Nanobody variants against a Thermaurantimonas aggregans thioesterase

The target was a thioesterase from Thermaurantimonas aggregans, possibly one domain of it: MEISKEELLRKFNERSRTTLMDTLHIQYTDVGPDYLVAEMPVGPQVHQPYGVLHGGATAALAESVGSAASALHIDRNTQQVYGIEISCNHLRSISEGKVVATAKAIHLGRSTHLWEIEVRDTEGKLISHCKLTNMVVSKRN

The starting nanobody, numbered sequentially along its chain, was: QVQLVESGGALVQPGGSLRLSCAASGFTFTFYLERWYRQAPGKEREWVAGMITGDESKSYEDSVKGRFTISRDDARNTVYLQMNSLKPEDTAVYYCNVFVDGDYWGQGTQVTVSS

In silico complex, binder last:
């Protein structure tokens, strides 16, 4: 059996069907041991009233990629991850194309994960800089 | 069939070192997440370290960072956990895990750190 990066990412994206990630057309595009990358298209479906990317849509992208990244660092049989805080600094506007969010681990503790998420356009310009704190909790059985 | 077999667990004194091995069969090491977990008596299994096939980057739980090193030997389909400066709180059953289309687990190997 041979598994490519593309097949692993396809399985990540299958788990997003019929969720907010599917509604926003968020796609996971790269994965590593301490990072995860996702994209979101920018168009009318995620615009705020003046025709630029809504900061709330960017925050949803950042939380999605950061929470999926955390899930790779728990025992999913006995643990789950909750986002407890997200901060986003929206630094540039964008009205079309796509944005790329990269979650990189700052801290992977027993009960707390901290992610830095940089959201960039396809030219590499920083659109938003975000930070997500996740709590790792036991599933009660 | 994917199979994982851990070995190398032992009784060791505090400050000592061990190298755990996880031999894998039934798949080609092209791209997947390789991880080590541990479970102390009466506690939940917790993530310890991870790497991805073909990538030099690695990740560690904070309490083991700087003391443990995950690595692999592609020719032998084997993942290692080098454990240095061992402490009594490192006592646990250690499991290797491969994430491909789901989680695959080994049976575990016992590490005991005691005077």
């Amino acid at each position: 059996m041979e598994i490519s990066k593309e097949e692993l990412l396809r399985k990540f994206n299958e788990r997003s069907r019929t969720t907010l990630m599917d509604t926003l057309h968020i796609q996971y595009t790269d994965v590593g041991p301490d990072y995860l990358v996702a994209e979101m298209p920018v168009g009318p479906q995620v615009h705020q009233p003046y025709g630029v990317l809504h900061g709330g849509a960017t925050a949803a992208l950042a939380e999605s990629v950061g929470s999926a990244a955390s899930a790779l660092h728990i025992d999913r049989n006995t643990q789950q991850v909750y986002g407890i805080e997200i901060s986003c600094n929206h630094l540039r506007s964008i009205s079309e194309g796509k944005v790329v969010a990269t979650a990189k681990a700052i801290h992977l503790g027993r009960s707390t994960h901290l992610w830095e998420i940089e959201v960039r356009d396809t030219e590499g310009k920083l659109i938003s800089h975000c930070k997500l704190t996740n709590m790792v909790v036991s599933k009660r059985n | 069939q994917v199979q994982l077999v851990e070995s190398g667990g032992a009784l060791v004194q505090p400050g000592g070192s061990l190298r755990l091995s996880c031999a894998a069969s039934g798949f080609t090491f092209t791209f997947y997440l390789e991880r080590w977990y541990r479970q102390a008596p009466g506690k939940e299994r917790e993530w310890v370290a991870g790497m991805i096939t073909g990538d030099e980057s690695k990740s560690y739980e904070d309490s083991v960072k700087g003391r443990f090193t995950i690595s692999r030997d592609d020719a032998r389909n084997t993942v290692y956990l080098q454990m240095n400066s061992l402490k009594p709180e490192d006592t646990a059953v250690y499991y290797c895990n491969v994430f491909v289309d789901g989680d695959y687990w080994g049976q575990g190997t016992q590490v005991t750190v005691s005077s």

Every structure and binding outcome here was computed, and none was measured.

When it came to the first mutant, F31R/S57Y, predicted binding got worse. The binder's Phe31, in CDR1, had rested against the target's Lys5, Leu8 and Val31, and its Ser57, in CDR2, against target Pro33. The mutant could not be placed reliably. Arginine beside a lysine and greasy side chains may have been a poor match, though tyrosine could share the blame. The starting design remained the incumbent, the best so far.

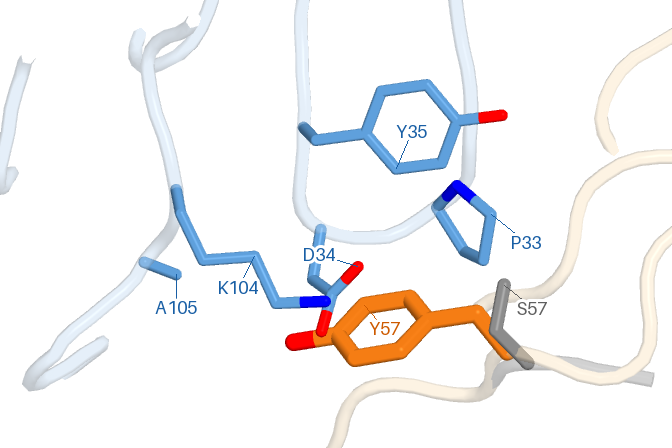
S57Y, overlaid on the earlier pose near target Pro33, Asp34 and Tyr35, with the old side chain gray, the new one orange and target residues blue. Each close-up shows one of several predicted models, with close polar atoms joined by dashes; the text follows the consensus of the predictions, so the two can differ.

The status of I52L/T53V, both in CDR2, was lower predicted affinity than the incumbent's. Binder Ile52 had covered target Val31, Gly32 and Pro33, while binder Thr53 had no consistent partner. No dependable pose emerged. Leucine is as greasy as isoleucine but branches differently, so shape may have mattered.

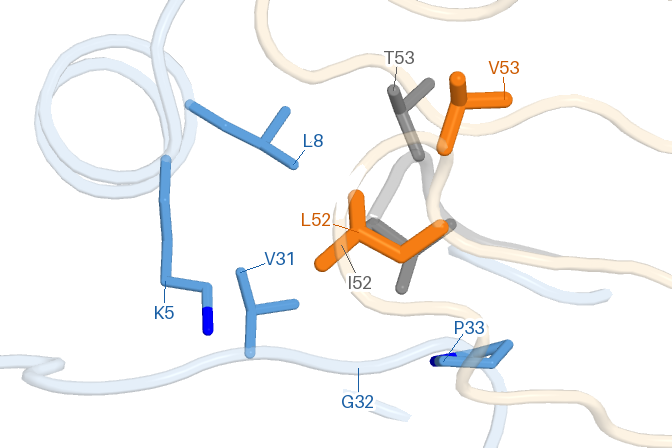
I52L/T53V near target Val31, Gly32 and Pro33.

Modelled binding with D55E/S57I worsened. In CDR2, binder Asp55 had only grazed target Pro33 and Tyr35, and binder Ser57 had leaned on that proline. With the mutant's placement uncertain, contacts could not show which larger side chain was responsible.

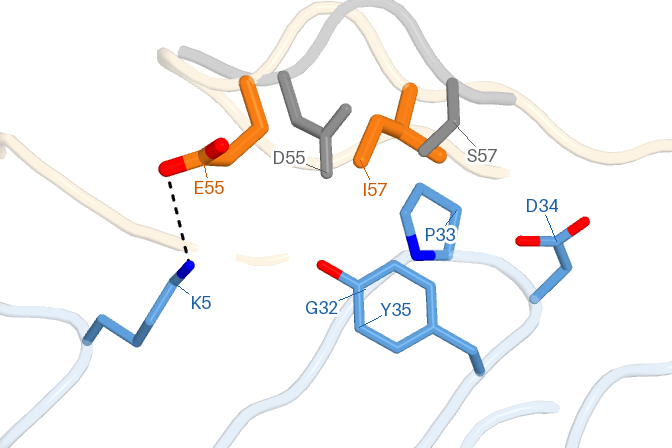
D55E/S57I near target Lys5, Pro33 and Tyr35.

Per the model, binding after F31Y/F99H moved downward, again without a trustworthy pose. Tyrosine added a hydroxyl to the CDR1 ring. Binder Phe99, in CDR3, had lain against target Leu8, Phe12 and Arg76, a largely greasy patch that may have suited polar histidine poorly.

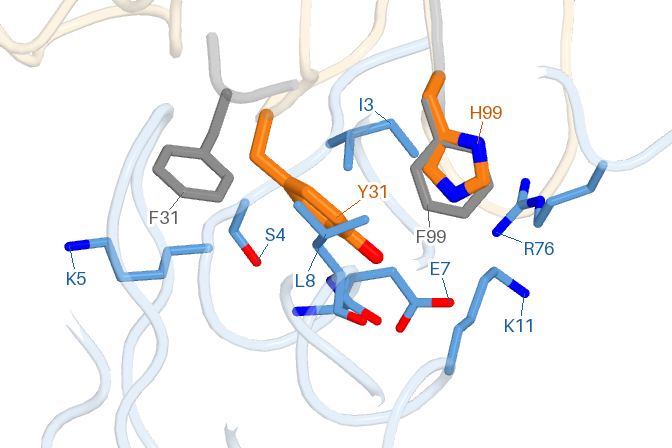
F31Y/F99H, overlaid on the earlier pose near target Lys5, Leu8 and Arg76.

As for F31Y/D55E, predicted binding got far better, and this mutant became the incumbent. Binder Tyr31 kept the backbone hydrogen bond to target Ile3, added one to Ser4, and lay along Ser4 and Lys5. Binder Glu55, a carbon longer than aspartate, reached target Lys5 to form a salt bridge. Binder Glu61 also gained a hydrogen bond to the backbone of target Arg110, although packing against target Val31, Phe12 and Lys11 was lost. Each change had already appeared in a losing pair, which cast suspicion on their former partners, S57I and F99H, without showing which of the two earned this gain.

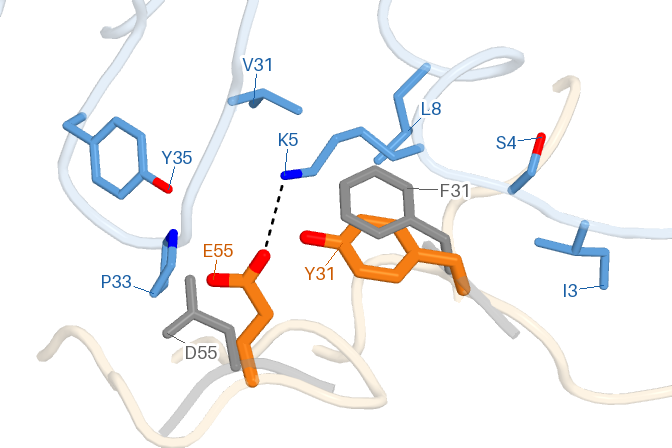
F31Y/D55E near target Ile3, Ser4 and Lys5.

The status of S59R/V100K was predicted affinity far below the incumbent's. Binder Ser59, in CDR2, had hydrogen-bonded to the backbone of target Pro33 and nestled against Asp34, while binder Val100, in CDR3, had met target Ile3. No reliable pose was found. Long, charged side chains probably fitted badly in place of a compact hydrogen-bonding group, a greasy contact, or both.

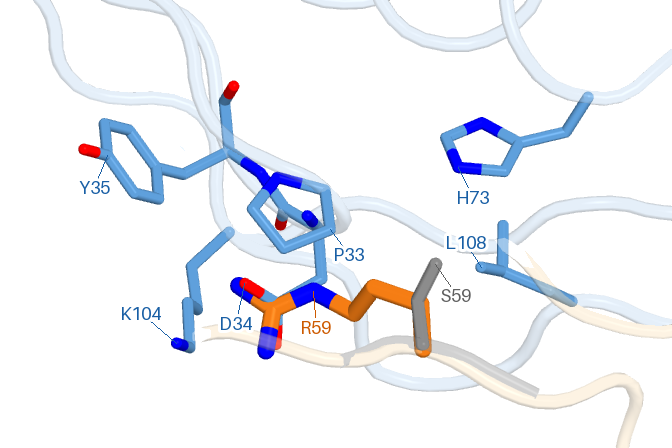
S59R, overlaid on the earlier pose near target Pro33, Asp34 and His73.

Computed binding with G50V/I52F worsened sharply. In CDR2, binder Gly50 had skimmed target Pro33, and binder Ile52 had sat on target Gly32 and Pro33. Both changes added bulk, and the mutant found no convincing position, perhaps because the protruding proline left little room.

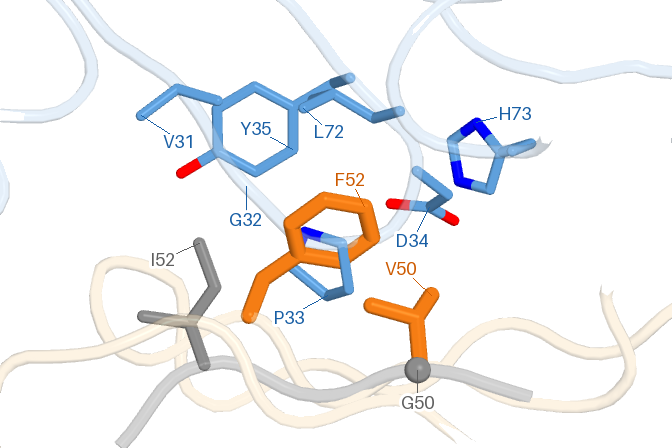
G50V/I52F, overlaid on the earlier pose near target Val31, Gly32 and Pro33.

Per the model, binding after I52P/S57R moved far downward, and the pose was unresolved. Proline removed the binder isoleucine's cover of target Gly32 and Pro33 and could have distorted CDR2. Arginine put a long, charged chain where binder Ser57 had just brushed target Pro33. Every mutant enlarging position 57 had now lost, though always with a second change.

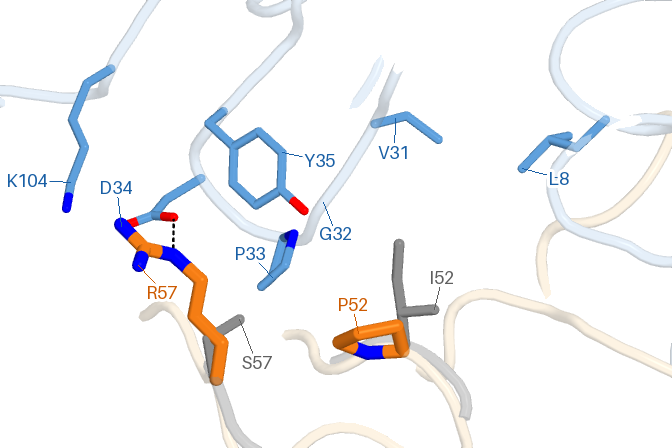
I52P/S57R near target Gly32, Pro33 and Asp34.

When it came to I52L/K58T, predicted binding got worse. Binder Leu52 only grazed target Lys5, Val31, Gly32 and Pro33, whereas isoleucine had sat firmly on the last two. Binder position 58, also in CDR2, stayed marginal to target Pro33 and Asp34. Some contacts appeared elsewhere, including binder Phe99 with target Phe12 and Leu72, but binder Glu61 lost its hydrogen bond. Looser packing at 52 was a plausible cause, consistent with the earlier leucine mutant.

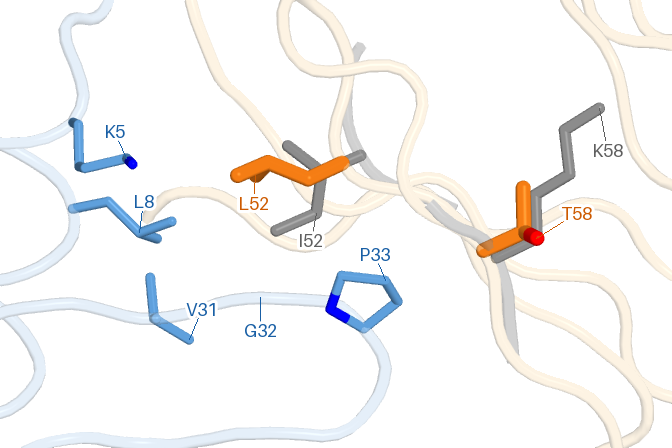
I52L/K58T near target Val31, Gly32 and Pro33.

The status of F29Y/F99L was improved predicted affinity, making it the incumbent. In CDR1, binder Tyr29 settled against target Ile3, where phenylalanine had made no lasting contact. Binder Leu99 lightly touched target Leu8 and Leu72, giving up phenylalanine's firmer contact with Leu8 while staying nonpolar. Binder Glu55 gained a hydrogen bond to target Tyr35, though it also neared the like-charged target Asp30. The gain could not be assigned to either change alone, but position 99 evidently did not need a ring.

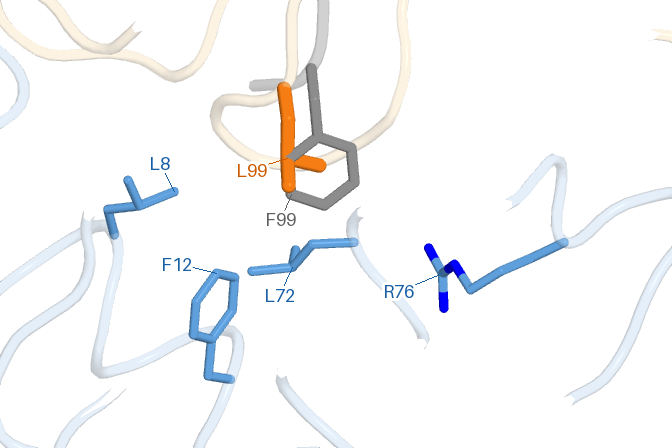
F99L near target Leu8, Phe12 and Leu72.

Predicted binding with M51L/K58E worsened. Binder position 51, in CDR2, only skimmed target Pro33 before and after, and binder Glu58 lost lysine's faint contact with target Asp34. Repulsion between those acids was conceivable, but such slight contacts explained little.

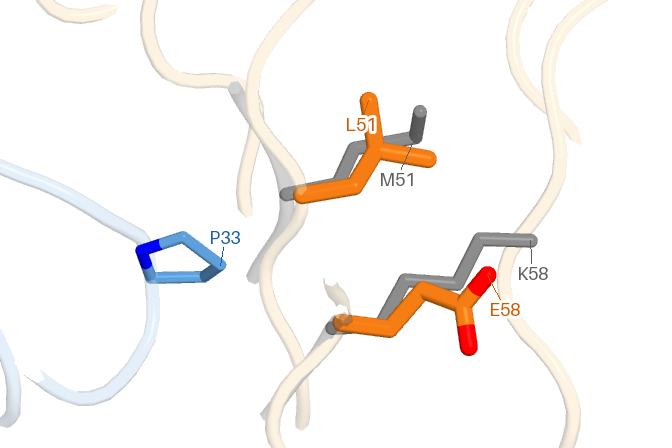
M51L/K58E near target Pro33.

Per the model, binding after Y29W/K58I moved far downward, with no credible pose. Tryptophan may have been too large for the spot binder Tyr29 had occupied against target Ile3. Isoleucine also removed the binder's positive charge near target Asp34, so the cause stayed ambiguous.

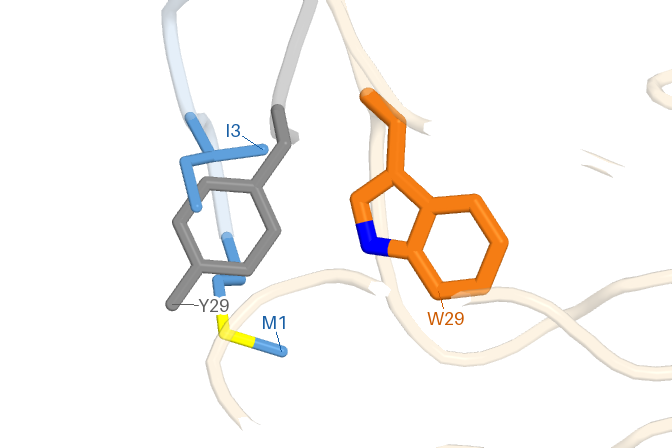
Y29W near target Met1 and Ile3.

As for L33F/K58R, predicted binding got better, and the mutant took over as incumbent. Binder Leu33, in CDR1, had by then scarcely reached target Leu72, whereas phenylalanine spanned target Leu8, Pro33 and Leu72. Binder Arg58 kept the positive charge and the faint contacts with target Pro33 and Asp34. Filling the hydrophobic patch was the likelier explanation, though it was not tested alone. The gain came despite binder Thr30 leaving target Glu2 and binder Tyr31 losing its backbone bond to target Ile3.

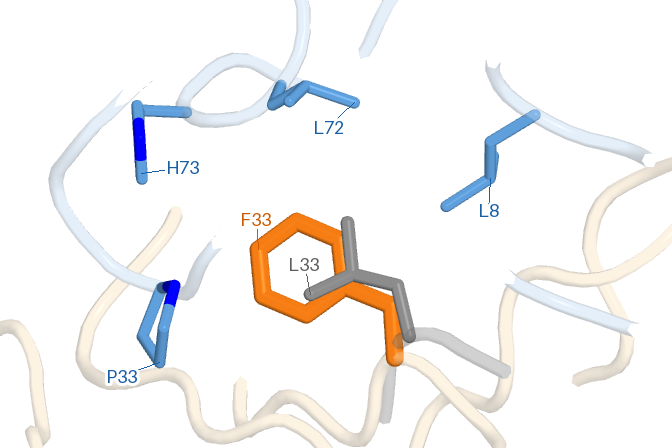
L33F near target Leu8, Pro33 and Leu72.

The status of E55M/G102R was diminished predicted affinity. Binder Met55 lay against target Gly32, Pro33 and Tyr35, but gave up glutamate's salt bridge to Lys5 and hydrogen bond to Tyr35. In CDR3, binder Arg102 merely brushed target Lys11, as glycine had. Greasy contact seemed a poor trade for those polar bonds, although arginine near a lysine may also have hurt.

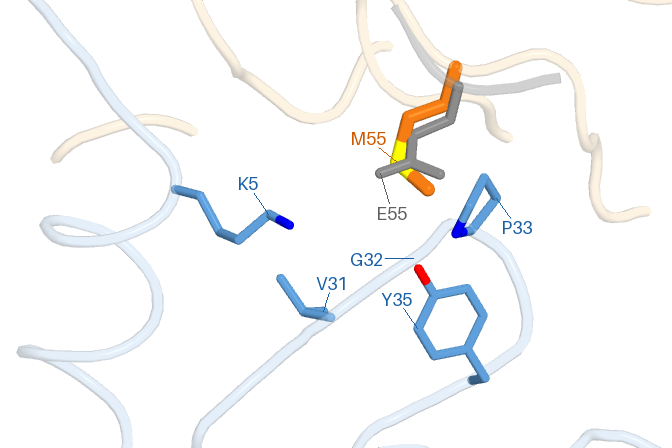
E55M near target Lys5, Pro33 and Tyr35.

Modelled binding with Y32F/D103P worsened greatly. Binder Tyr32, in CDR1, had hydrogen-bonded through its backbone to target Ser4, and binder Asp103, in CDR3, had formed a salt bridge with target Arg76. Neither replacement held a steady contact. Proline could not pair with arginine, while phenylalanine retained the same backbone, so its lost bond suggested a shifted loop.

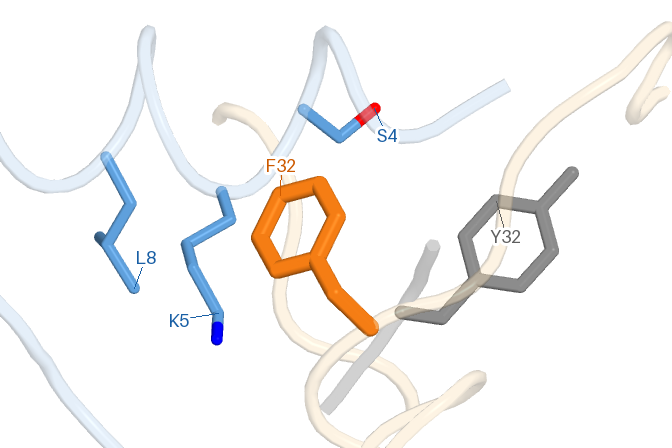
Y32F near target Ser4, Lys5 and Leu8.

Per the model, binding after Y32W/R35W moved far downward, and no secure placement remained. In CDR1, binder Tyr32 had bonded to target Ser4, and binder Arg35 to the backbone of target Leu72. Rigid tryptophan could hardly copy arginine's flexible reach, and either large ring might have crowded the interface.

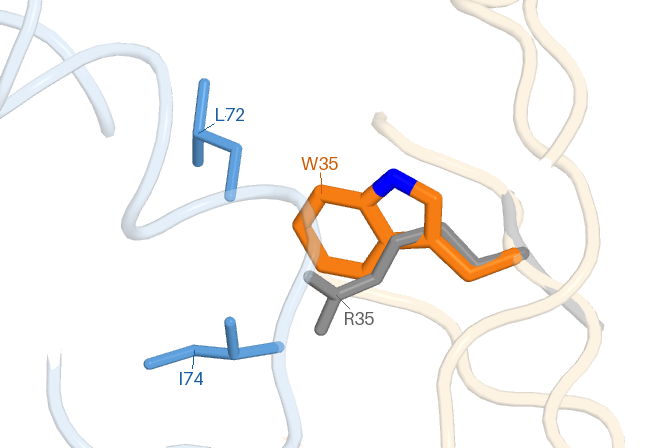
R35W, overlaid on the earlier pose near target Leu72 and Ile74.

When it came to F33W/S59N, predicted binding got far worse. Binder Trp33 kept phenylalanine's partners and added target Val31 and Gly32, while binder Asn59 reproduced serine's contacts with target Pro33 and Asp34. Binder Tyr31 gained a hydrogen bond to target Lys5, and binder Tyr37 lost its packing against target Ile74. These contacts did not explain so large a drop. Crowding was possible, and touching more residues did not guarantee a better fit.

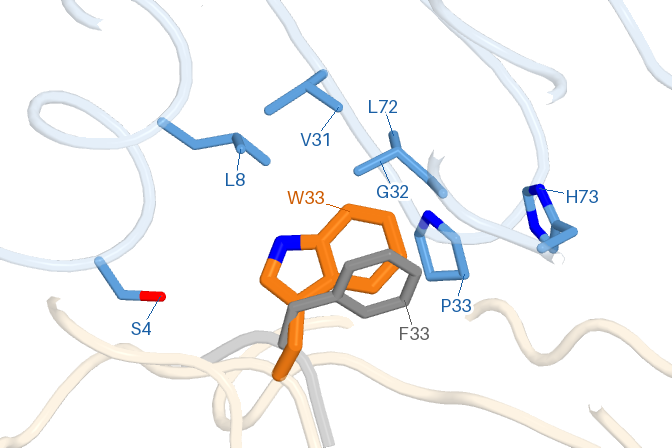
F33W near target Leu8, Val31, Pro33 and Leu72.

The best design overall was therefore the L33F/K58R mutant, carrying F29Y/F31Y/L33F/D55E/K58R/F99L. It was predicted to bind far better than the start, with a confidently modelled interface.

Its sequence was: QVQLVESGGALVQPGGSLRLSCAASGFTYTYYFERWYRQAPGKEREWVAGMITGEESRSYEDSVKGRFTISRDDARNTVYLQMNSLKPEDTAVYYCNVLVDGDYWGQGTQVTVSS

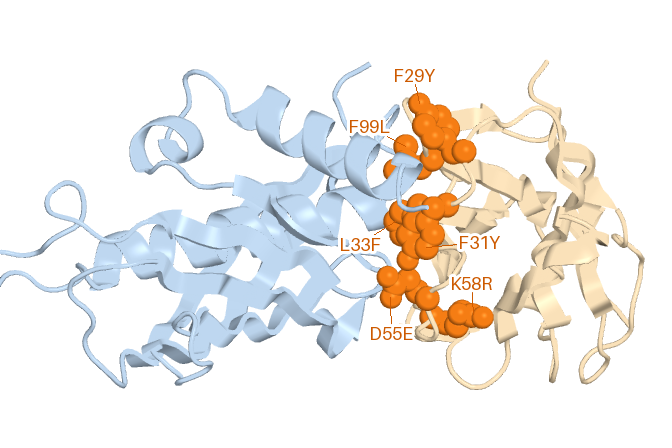
The final complex, with the target pale blue, the binder pale orange and side chains differing from the start as orange spheres.

The predictions favored a binder with tyrosines at 29, 31 and 32 along the target's N-terminal stretch, Glu2 to Lys5, and phenylalanine at 33 across target Leu8, Pro33 and Leu72. They favored isoleucine at 52 and serine at 59 around target Pro33, glutamate at 55 reaching target Lys5 and Tyr35, and nonpolar leucine at 99 against target Leu8. Binder Arg35 bonding to the backbone of target Leu72 and binder Asp103 pairing with target Arg76 also appeared worth keeping, as did a positive charge at 58, more tentatively.

The binder's framework carried much of the remaining modelled interface, though it was never varied. Its Arg45 and Glu46 paired with target Asp75 and Arg110, its Tyr37 and Trp47 met target Ile74, His73 and Leu108, and its Glu44, Glu61 and Asp62 added hydrogen bonds.

The predictions disfavored tryptophan in CDR1, extra bulk at binder positions 50, 57 and 59, any tested replacement of Ile52, new positive charges at 31, 100 and 102, and loss of the acids at 55 and 103. Because every mutant carried two changes, each of these preferences remained an inference from pairs.